Side-chain changes in a minibinder against a COQ10 START domain protein

The target is a coenzyme Q-binding protein COQ10 START domain-containing protein from Polyphaga, and the sequence used here may be a single domain of it.

Target sequence: MVLQYRCIHFNKFLTKQKSYRAKKLIGFSDKQMYNVVADVKNYKQFLPFCKKSTILSSNDNVMLANLEIGFPPVIENYTSKVTLIDSKLVKAECHDGRLFKYLETTWRFAPGLKSNPTTCIIDFYVNFEFHSLLHSQLSIMFFDGVVTQMESAFIKEARRRYGMESIPSHPLSDVNNQ

The site centres on a target helix carrying L133, L134, H135, Q137, L138 and M141. Around it lie the strand residue I75 and several loop residues, including F13, K16, P72, P73, R98, H131 and S132. The binder is a helical minibinder of 73 residues.

Starting design: QSLEVQKMEVNFLKNAFRNFSEKGLLSKEQQKAVAKEEIEIGHRYGGLFGEVFKDLDPDNFTVEEFMAALEKQ

This is the structural model for those sequences.
């Protein structure tokens, strides 16, 4: 197993904070993908790293959820405040984790190809900070795996709900891990 | 948290710290600052980390004592 820190700029190695952004063209509509990503109650059913997903409270625009993620050697339990804008935004914020000082994710959805209404553009952003520099090394080792599993799981769940995607997924921008 | 996952975490941190030290990626001062953070996390959150570091004072320890505590894991 090769640690990815060889490929990361030296400053990322010495910081507790990391961010990542990816933009993709997806073969499901913005409403379809929003419905999957916003379905936090059922994350434990279709995200392989999610062990608990319990809704504590919710209204049309905000929910509080207790989540437990396990991606050995990482296990983290936290309260997520999820902000929702139908078919446009799923934003999650956490400030009470043992490992994470904060964890913020933003999923933005927009229509994709004008000629294909069953496509969307997803702009995914994550920004997080570990409480300790040594624990931040976990992100170097496992981050790409977690992102890949998450993306695959959301697409697989969309297929289960809506059938085959209309086009293969396509990256639209370079990934910056800063 | 299961004890097995906590053991895996301790083992990862031990190996990561050793690797950084062996490759000269951290100065002596940085090594101590990093170790202090882990001791403080252990004291604050308990569990296996709390037990591993229970006899260490984050304001008065050596890096060698820190590594010895991790090795006992």
């Amino acid at each position: 197993m090769v640690l990815q820190y060889r490929c990361i700029h030296f400053n990322k190695f010495l910081t507790k904070q990391k961010s990542y952004r990816a933009k993709k063209l997806i073969g499901f509509s913005d409403k379809q993908m929003y419905n999957v990503v916003a379905d936090v109650k059922n994350y434990k059913q279709f995200l392989p790293f999610c062990k608990k997903s319990t809704i504590l409270s919710s209204n049309d625009n905000v929910m509080l959820a207790n989540l437990e993620i396990g991606f050995p050697p990482v296990i983290e339990n936290y309260t997520s405040k999820v902000t929702l804008i139908d078919s446009k935004l799923v934003k999650a914020e956490c400030h009470d984790g043992r490992l994470f000082k904060y964890l913020e994710t933003t999923w933005r959805f927009a229509p994709g190809l004008k000629s294909n209404p069953t496509t969307c553009i997803i702009d995914f952003y994550v920004n997080f900070e570990f409480h300790s520099l040594l624990h931040s090394q976990l992100s170097i080792m496992f981050f790409d795996g977690v992102v890949t599993q998450m993306e695959s799981a959301f697409i697989k769940e969309a297929r289960r709900r809506y059938g085959m995607e209309s086009i293969p997924s396509h990256p639209l921008s370079d990934v910056n891990n800063q | 948290q299961s004890l097995e996952v906590q053991k895996m975490e301790v083992n990862f941190l031990k190996n990561a710290f050793r690797n950084f030290s062996e490759k000269g990626l951290l100065s002596k001062e940085q090594q101590k600052a990093v170790a202090k953070e882990e001791i403080e996390i252990g004291h604050r959150y308990g569990g296996l980390f709390g037990e591993v570091f229970k006899d260490l004072d984050p304001d008065n320890f050596t890096v060698e004592e820190f590594m010895a505590a991790l090795e006992k894991q």

All structures and binding outcomes here are predictions, with no experimental measurement behind them. Each variant is made from the running best, initially the starting design, and compared with it.

Following Y45Q, the binder is predicted to bind the target more weakly. Y45, on binder helix 2, rests against target R98, whereas the glutamine variant has no reliable bound pose. A flat aromatic ring probably makes a better partner for the arginine than a flexible amide does. The change is dropped.

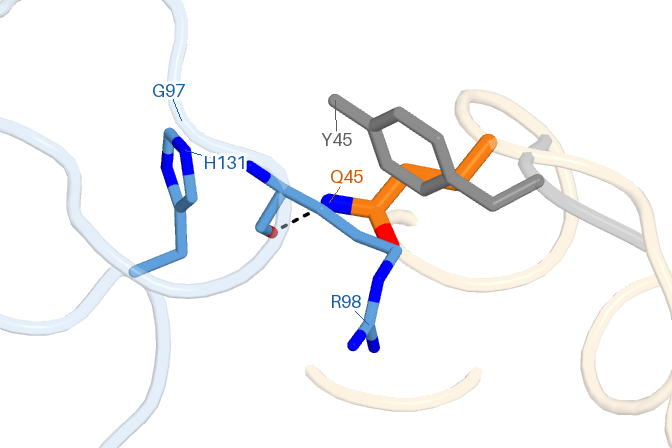
Y45Q near target G97, R98 and H131, with the old side chain in gray, the new one in orange and target residues in blue. Dashes in these pictures mark polar contacts in a single prediction; the description keeps to bonds found in a majority of the models.

The M8V mutant should, by prediction, bind less avidly than the running best. M8 extends from binder helix 1 to target P72, and with valine the docking becomes uncertain. Valine is shorter and branches next to the backbone, so it may both reach the proline less well and suit the helix less well. Methionine stays.

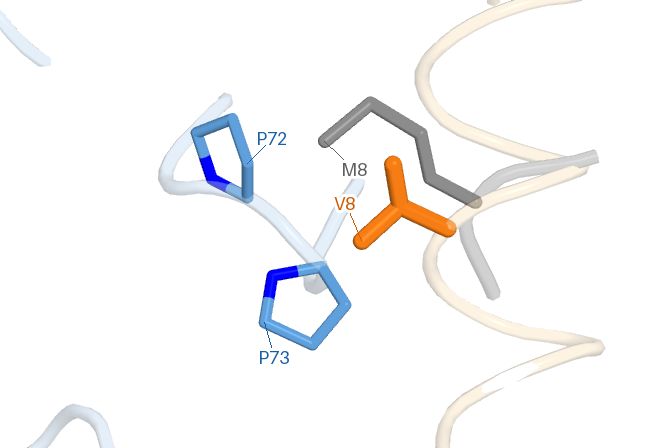
M8V beside target P72 and P73.

Incorporating E37Q is expected to reduce affinity. E37, on binder helix 2, forms a salt bridge with target K16, lies against S132 and hydrogen bonds to the backbone of L133. The variant cannot be placed with confidence. Glutamine keeps the size and some of the hydrogen bonding ability of glutamate, which suggests that the negative charge itself matters. Glutamate is retained.

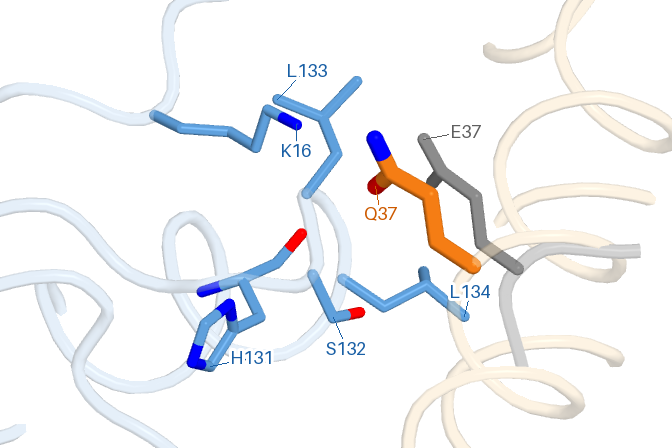
E37Q with target K16, S132 and L133.

Should the binder carry F17V, its computed affinity falls sharply. F17, on binder helix 1, contacts target L134, and no dependable complex emerges with valine. Binder L13, F20 and V34 also surround that leucine, so removing the ring plausibly opens a gap in a hydrophobic pocket. The variant is set aside.

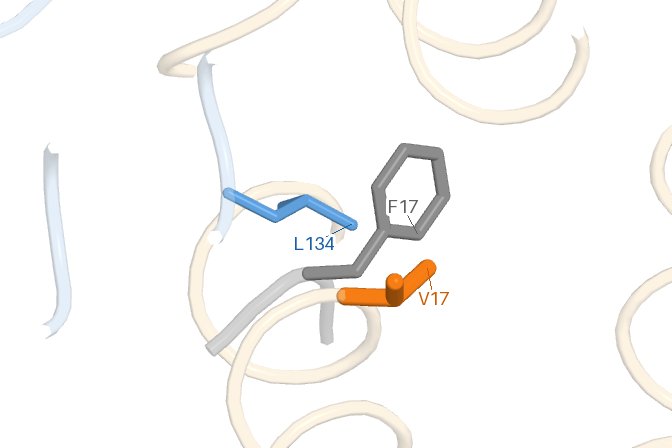
F17V next to target L134.

Given E9Y, the variant is expected to fall far short of the running best in binding. From binder helix 1, E9 makes a salt bridge with target R98 and a hydrogen bond to H135. Where the tyrosine would sit is unresolved, but a bulky neutral ring cannot replace the charge pairing and may crowd this polar patch. The binder keeps E9.

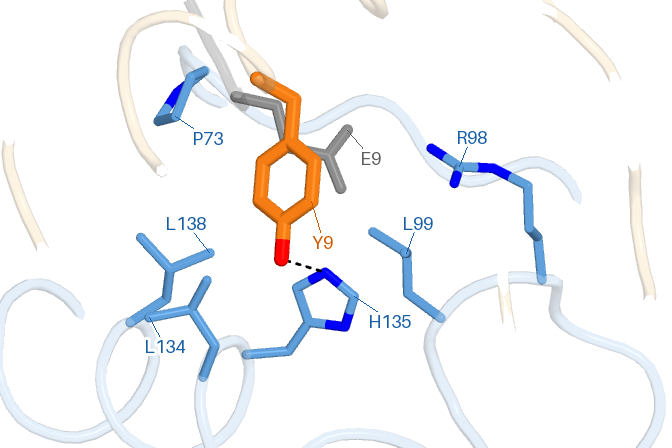
E9Y among target P73, R98, L99, H135 and L138.

The binder bearing E38F greatly underperforms the running best in the modelling. E38, on binder helix 2, hydrogen bonds to target S132 and H135 while lying against L134. The variant has no trustworthy pose. Phenylalanine could in principle touch a leucine, but it cannot make those hydrogen bonds, and its bulk may not fit. It is not carried forward.

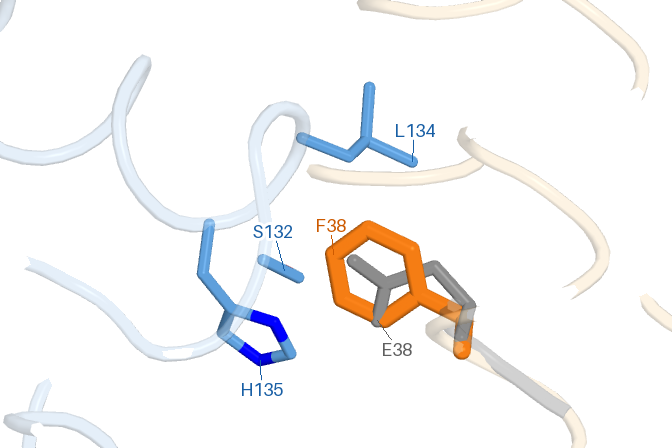
E38F, overlaid on the earlier design's pose, with target S132, L134 and H135.

Following L13S, predicted binding is much weaker. L13, on binder helix 1, sits against target L134 and H135, while the serine version finds no convincing placement. A small polar side chain probably leaves the middle of the interface underfilled, and serine also favors helices less than leucine does. Leucine remains.

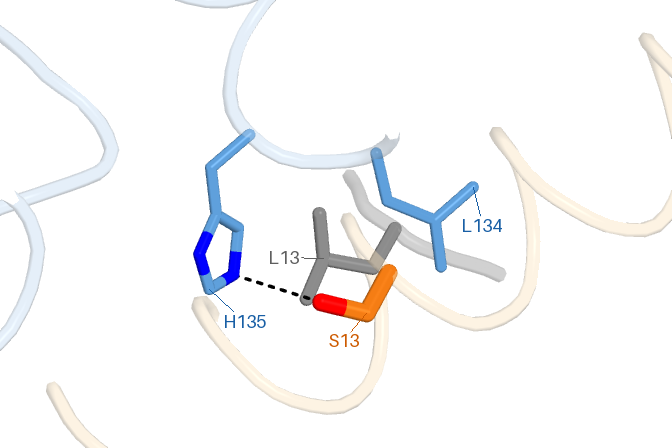
L13S facing target L134 and H135.

The I41V mutant is predicted to bind far less avidly than the running best. I41, on binder helix 2, touches target H131 and S132, and the bound arrangement with valine is uncertain. The penalty is large for the loss of one carbon, and may mean that the side chain needs enough length to span the gap to the target. Valine is rejected.

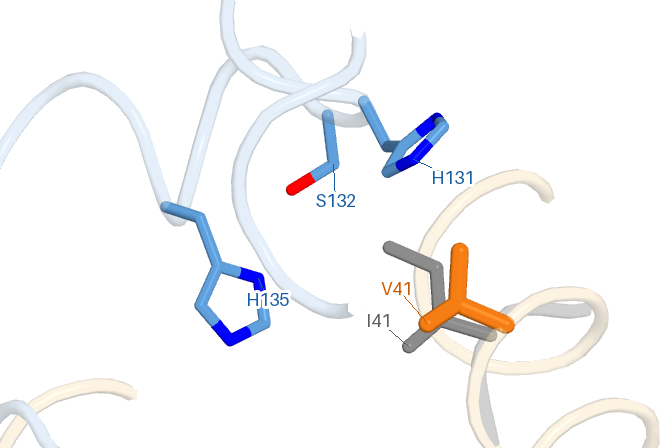
I41V, overlaid on the earlier design's pose, with target H131, S132 and H135.

Incorporating F20S lowers the modelled affinity. F20, on binder helix 1, spans target F13, L134 and Q137, linking a loop to the central helix. No reliable contacts can be assigned to the serine, which is presumably too small and polar to cover that surface. The running best is unchanged.

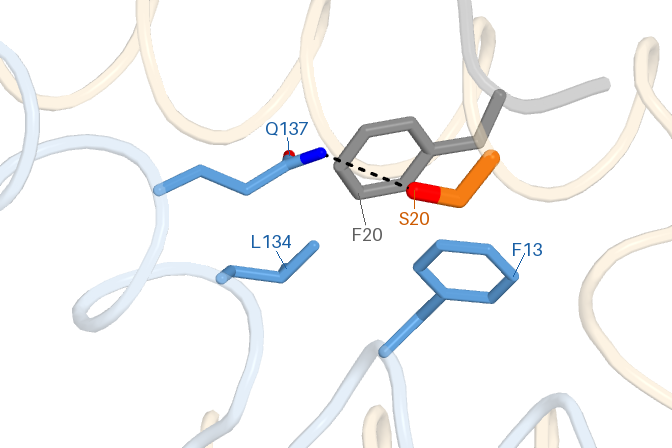
F20S with target F13, L134 and Q137.

With E38Q in the binder, affinity is expected to fall. The glutamate's hydrogen bonds to target S132 and H135 cannot be checked for glutamine, because the variant's pose is in doubt. The loss is milder than with phenylalanine, suggesting that a similar shape and polarity help but do not fully replace the carboxylate. The binder keeps E38.

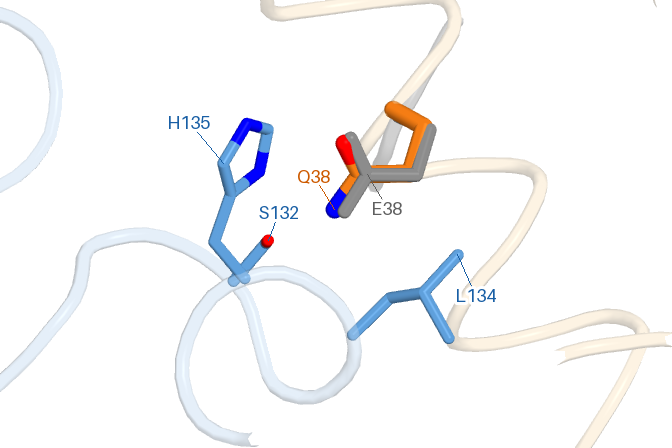
E38Q, superposed on the earlier design's pose, beside target S132, L134 and H135.

Given E37M, predicted binding falls far below that of the running best. The variant has no secure placement, and methionine can reproduce neither the salt bridge to target K16 nor a good hydrogen bond to the L133 backbone. Since glutamine costs less here, both charge and hydrogen bonding likely contribute. The change is discarded.

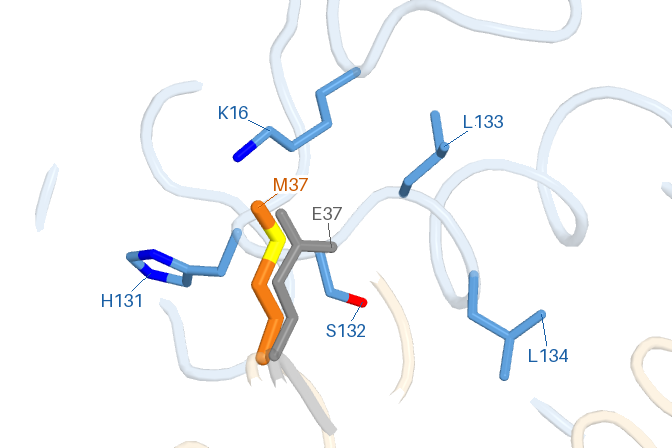
E37M, superposed on the earlier design's pose, near target K16, S132 and L133.

The binder bearing F12L trails the running best in computed binding. F12, on binder helix 1, covers target Q137, L138 and M141, while the leucine variant's contacts remain unsettled. Leucine is also hydrophobic, so the breadth or flatness of the ring seems to matter. Phenylalanine stays.

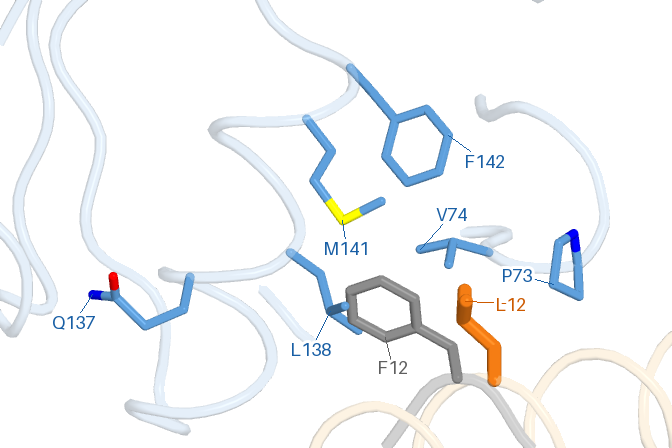
F12L among target P73, Q137, L138, M141 and F142.

Following K23M, the binder is predicted to bind about as strongly as before. Neither lysine nor methionine at this position on binder helix 1 makes a persistent contact with the target, which fits the neutral result. Elsewhere, binder I41 loses contact with target H131 at no evident cost. The starting design remains the running best.

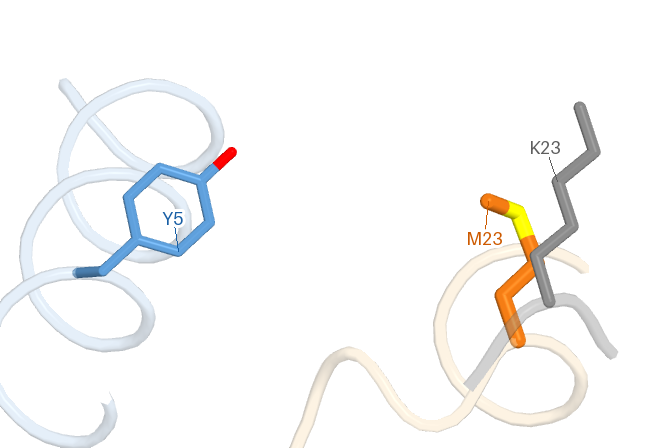
K23M shown with target Y5.

The I41F mutant should, by prediction, bind far more avidly than the running best. Where isoleucine meets target H131 and S132, phenylalanine lies against R98 and H135. Binder Y45 gains packing and a hydrogen bond with target H131, and binder V5 gains contact with target P72, although binder V34 loses target L133. Aromatic rings pair well with the flat groups of arginine and histidine, and the poor result with valine also points to a need for reach. This variant becomes the running best.

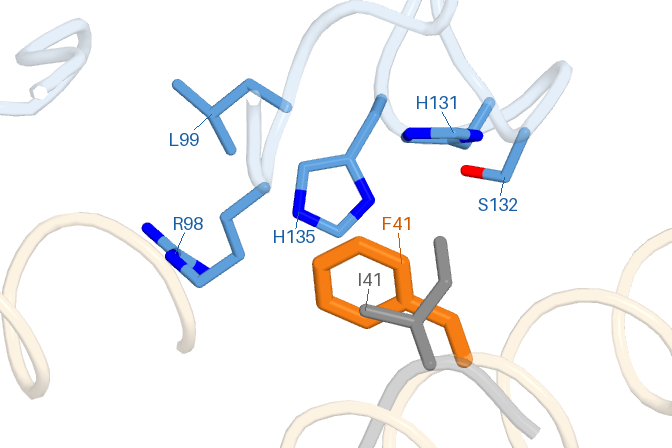
I41F with target R98, L99, H131, S132 and H135.

Incorporating F17E into that design greatly reduces predicted affinity. Glutamate still touches target L134, as the phenylalanine does. Binder M8 loses target P73, while binder Q1 gains a hydrogen bond to target R98, and binder V34 and F41 pick up target L133 and L99, respectively. The added contacts do not account for the loss. More likely, placing a charge in the hydrophobic pocket is costly, and, as with valine, the large nonpolar surface of the ring is missed. The binder keeps F17.

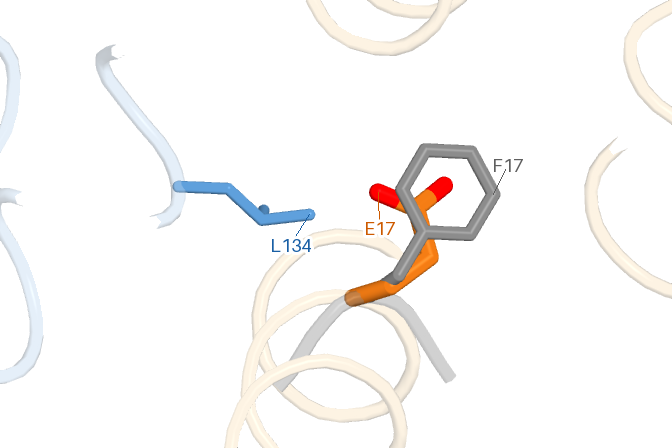
F17E next to target L134.

Should the binder carry F49L, its computed affinity rises. F49, on binder helix 3, leans on target H135 in the starting design, whereas leucine only grazes R98 and H135. Binder L25 also regains a contact with target F13 seen in the starting design. These contacts do not clearly explain the gain, though a smaller side chain may leave more room for binder F41 beside target H135. The change is carried forward.

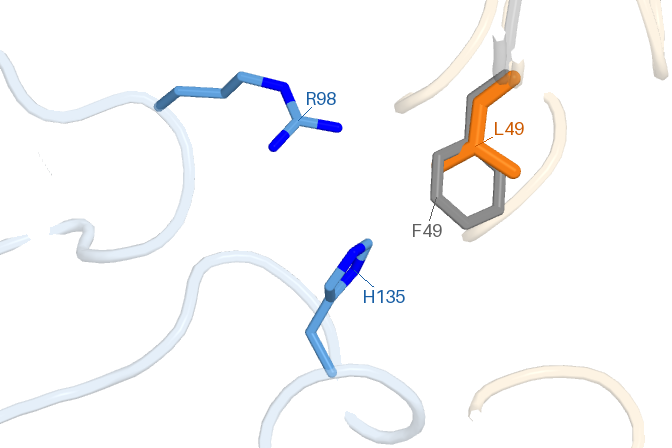
F49L near target R98 and H135.

The best design overall carries I41F and F49L. It is predicted to bind far better than the starting design, and its interface is modelled with confidence.

Final design: QSLEVQKMEVNFLKNAFRNFSEKGLLSKEQQKAVAKEEIEFGHRYGGLLGEVFKDLDPDNFTVEEFMAALEKQ

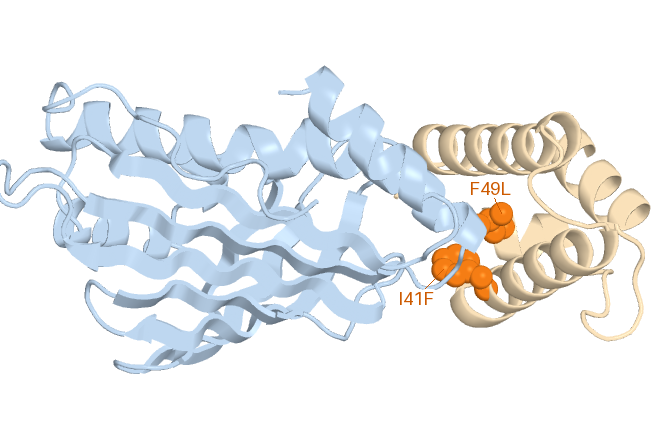
The whole final complex, with the target in pale blue, the binder in pale orange and the side chains changed by I41F and F49L as orange spheres.

Against this target, the predictions favor large hydrophobic side chains along binder helix 1: L13, F17 and F20 around target L134, and aromatic F12 over target Q137, L138 and M141. They also prefer the longer methionine to valine at binder position 8, facing target P72. The favored polar anchors are glutamates: binder E9 for target R98 and H135, binder E37 for target K16 and the L133 backbone, and binder E38 for target S132 and H135.

Near target R98, H131 and H135, the predictions favor aromatic F41 and Y45 on binder helix 2, with the smaller leucine at binder position 49, a preference tested only alongside F41. Binder position 23 tolerates lysine or methionine. The changes they disfavor are shrinking the hydrophobic contacts of helix 1, putting a negative charge at binder position 17, shortening position 41, giving up the ring at position 45, and neutralizing the anchoring glutamates, even with glutamine at 37 or 38.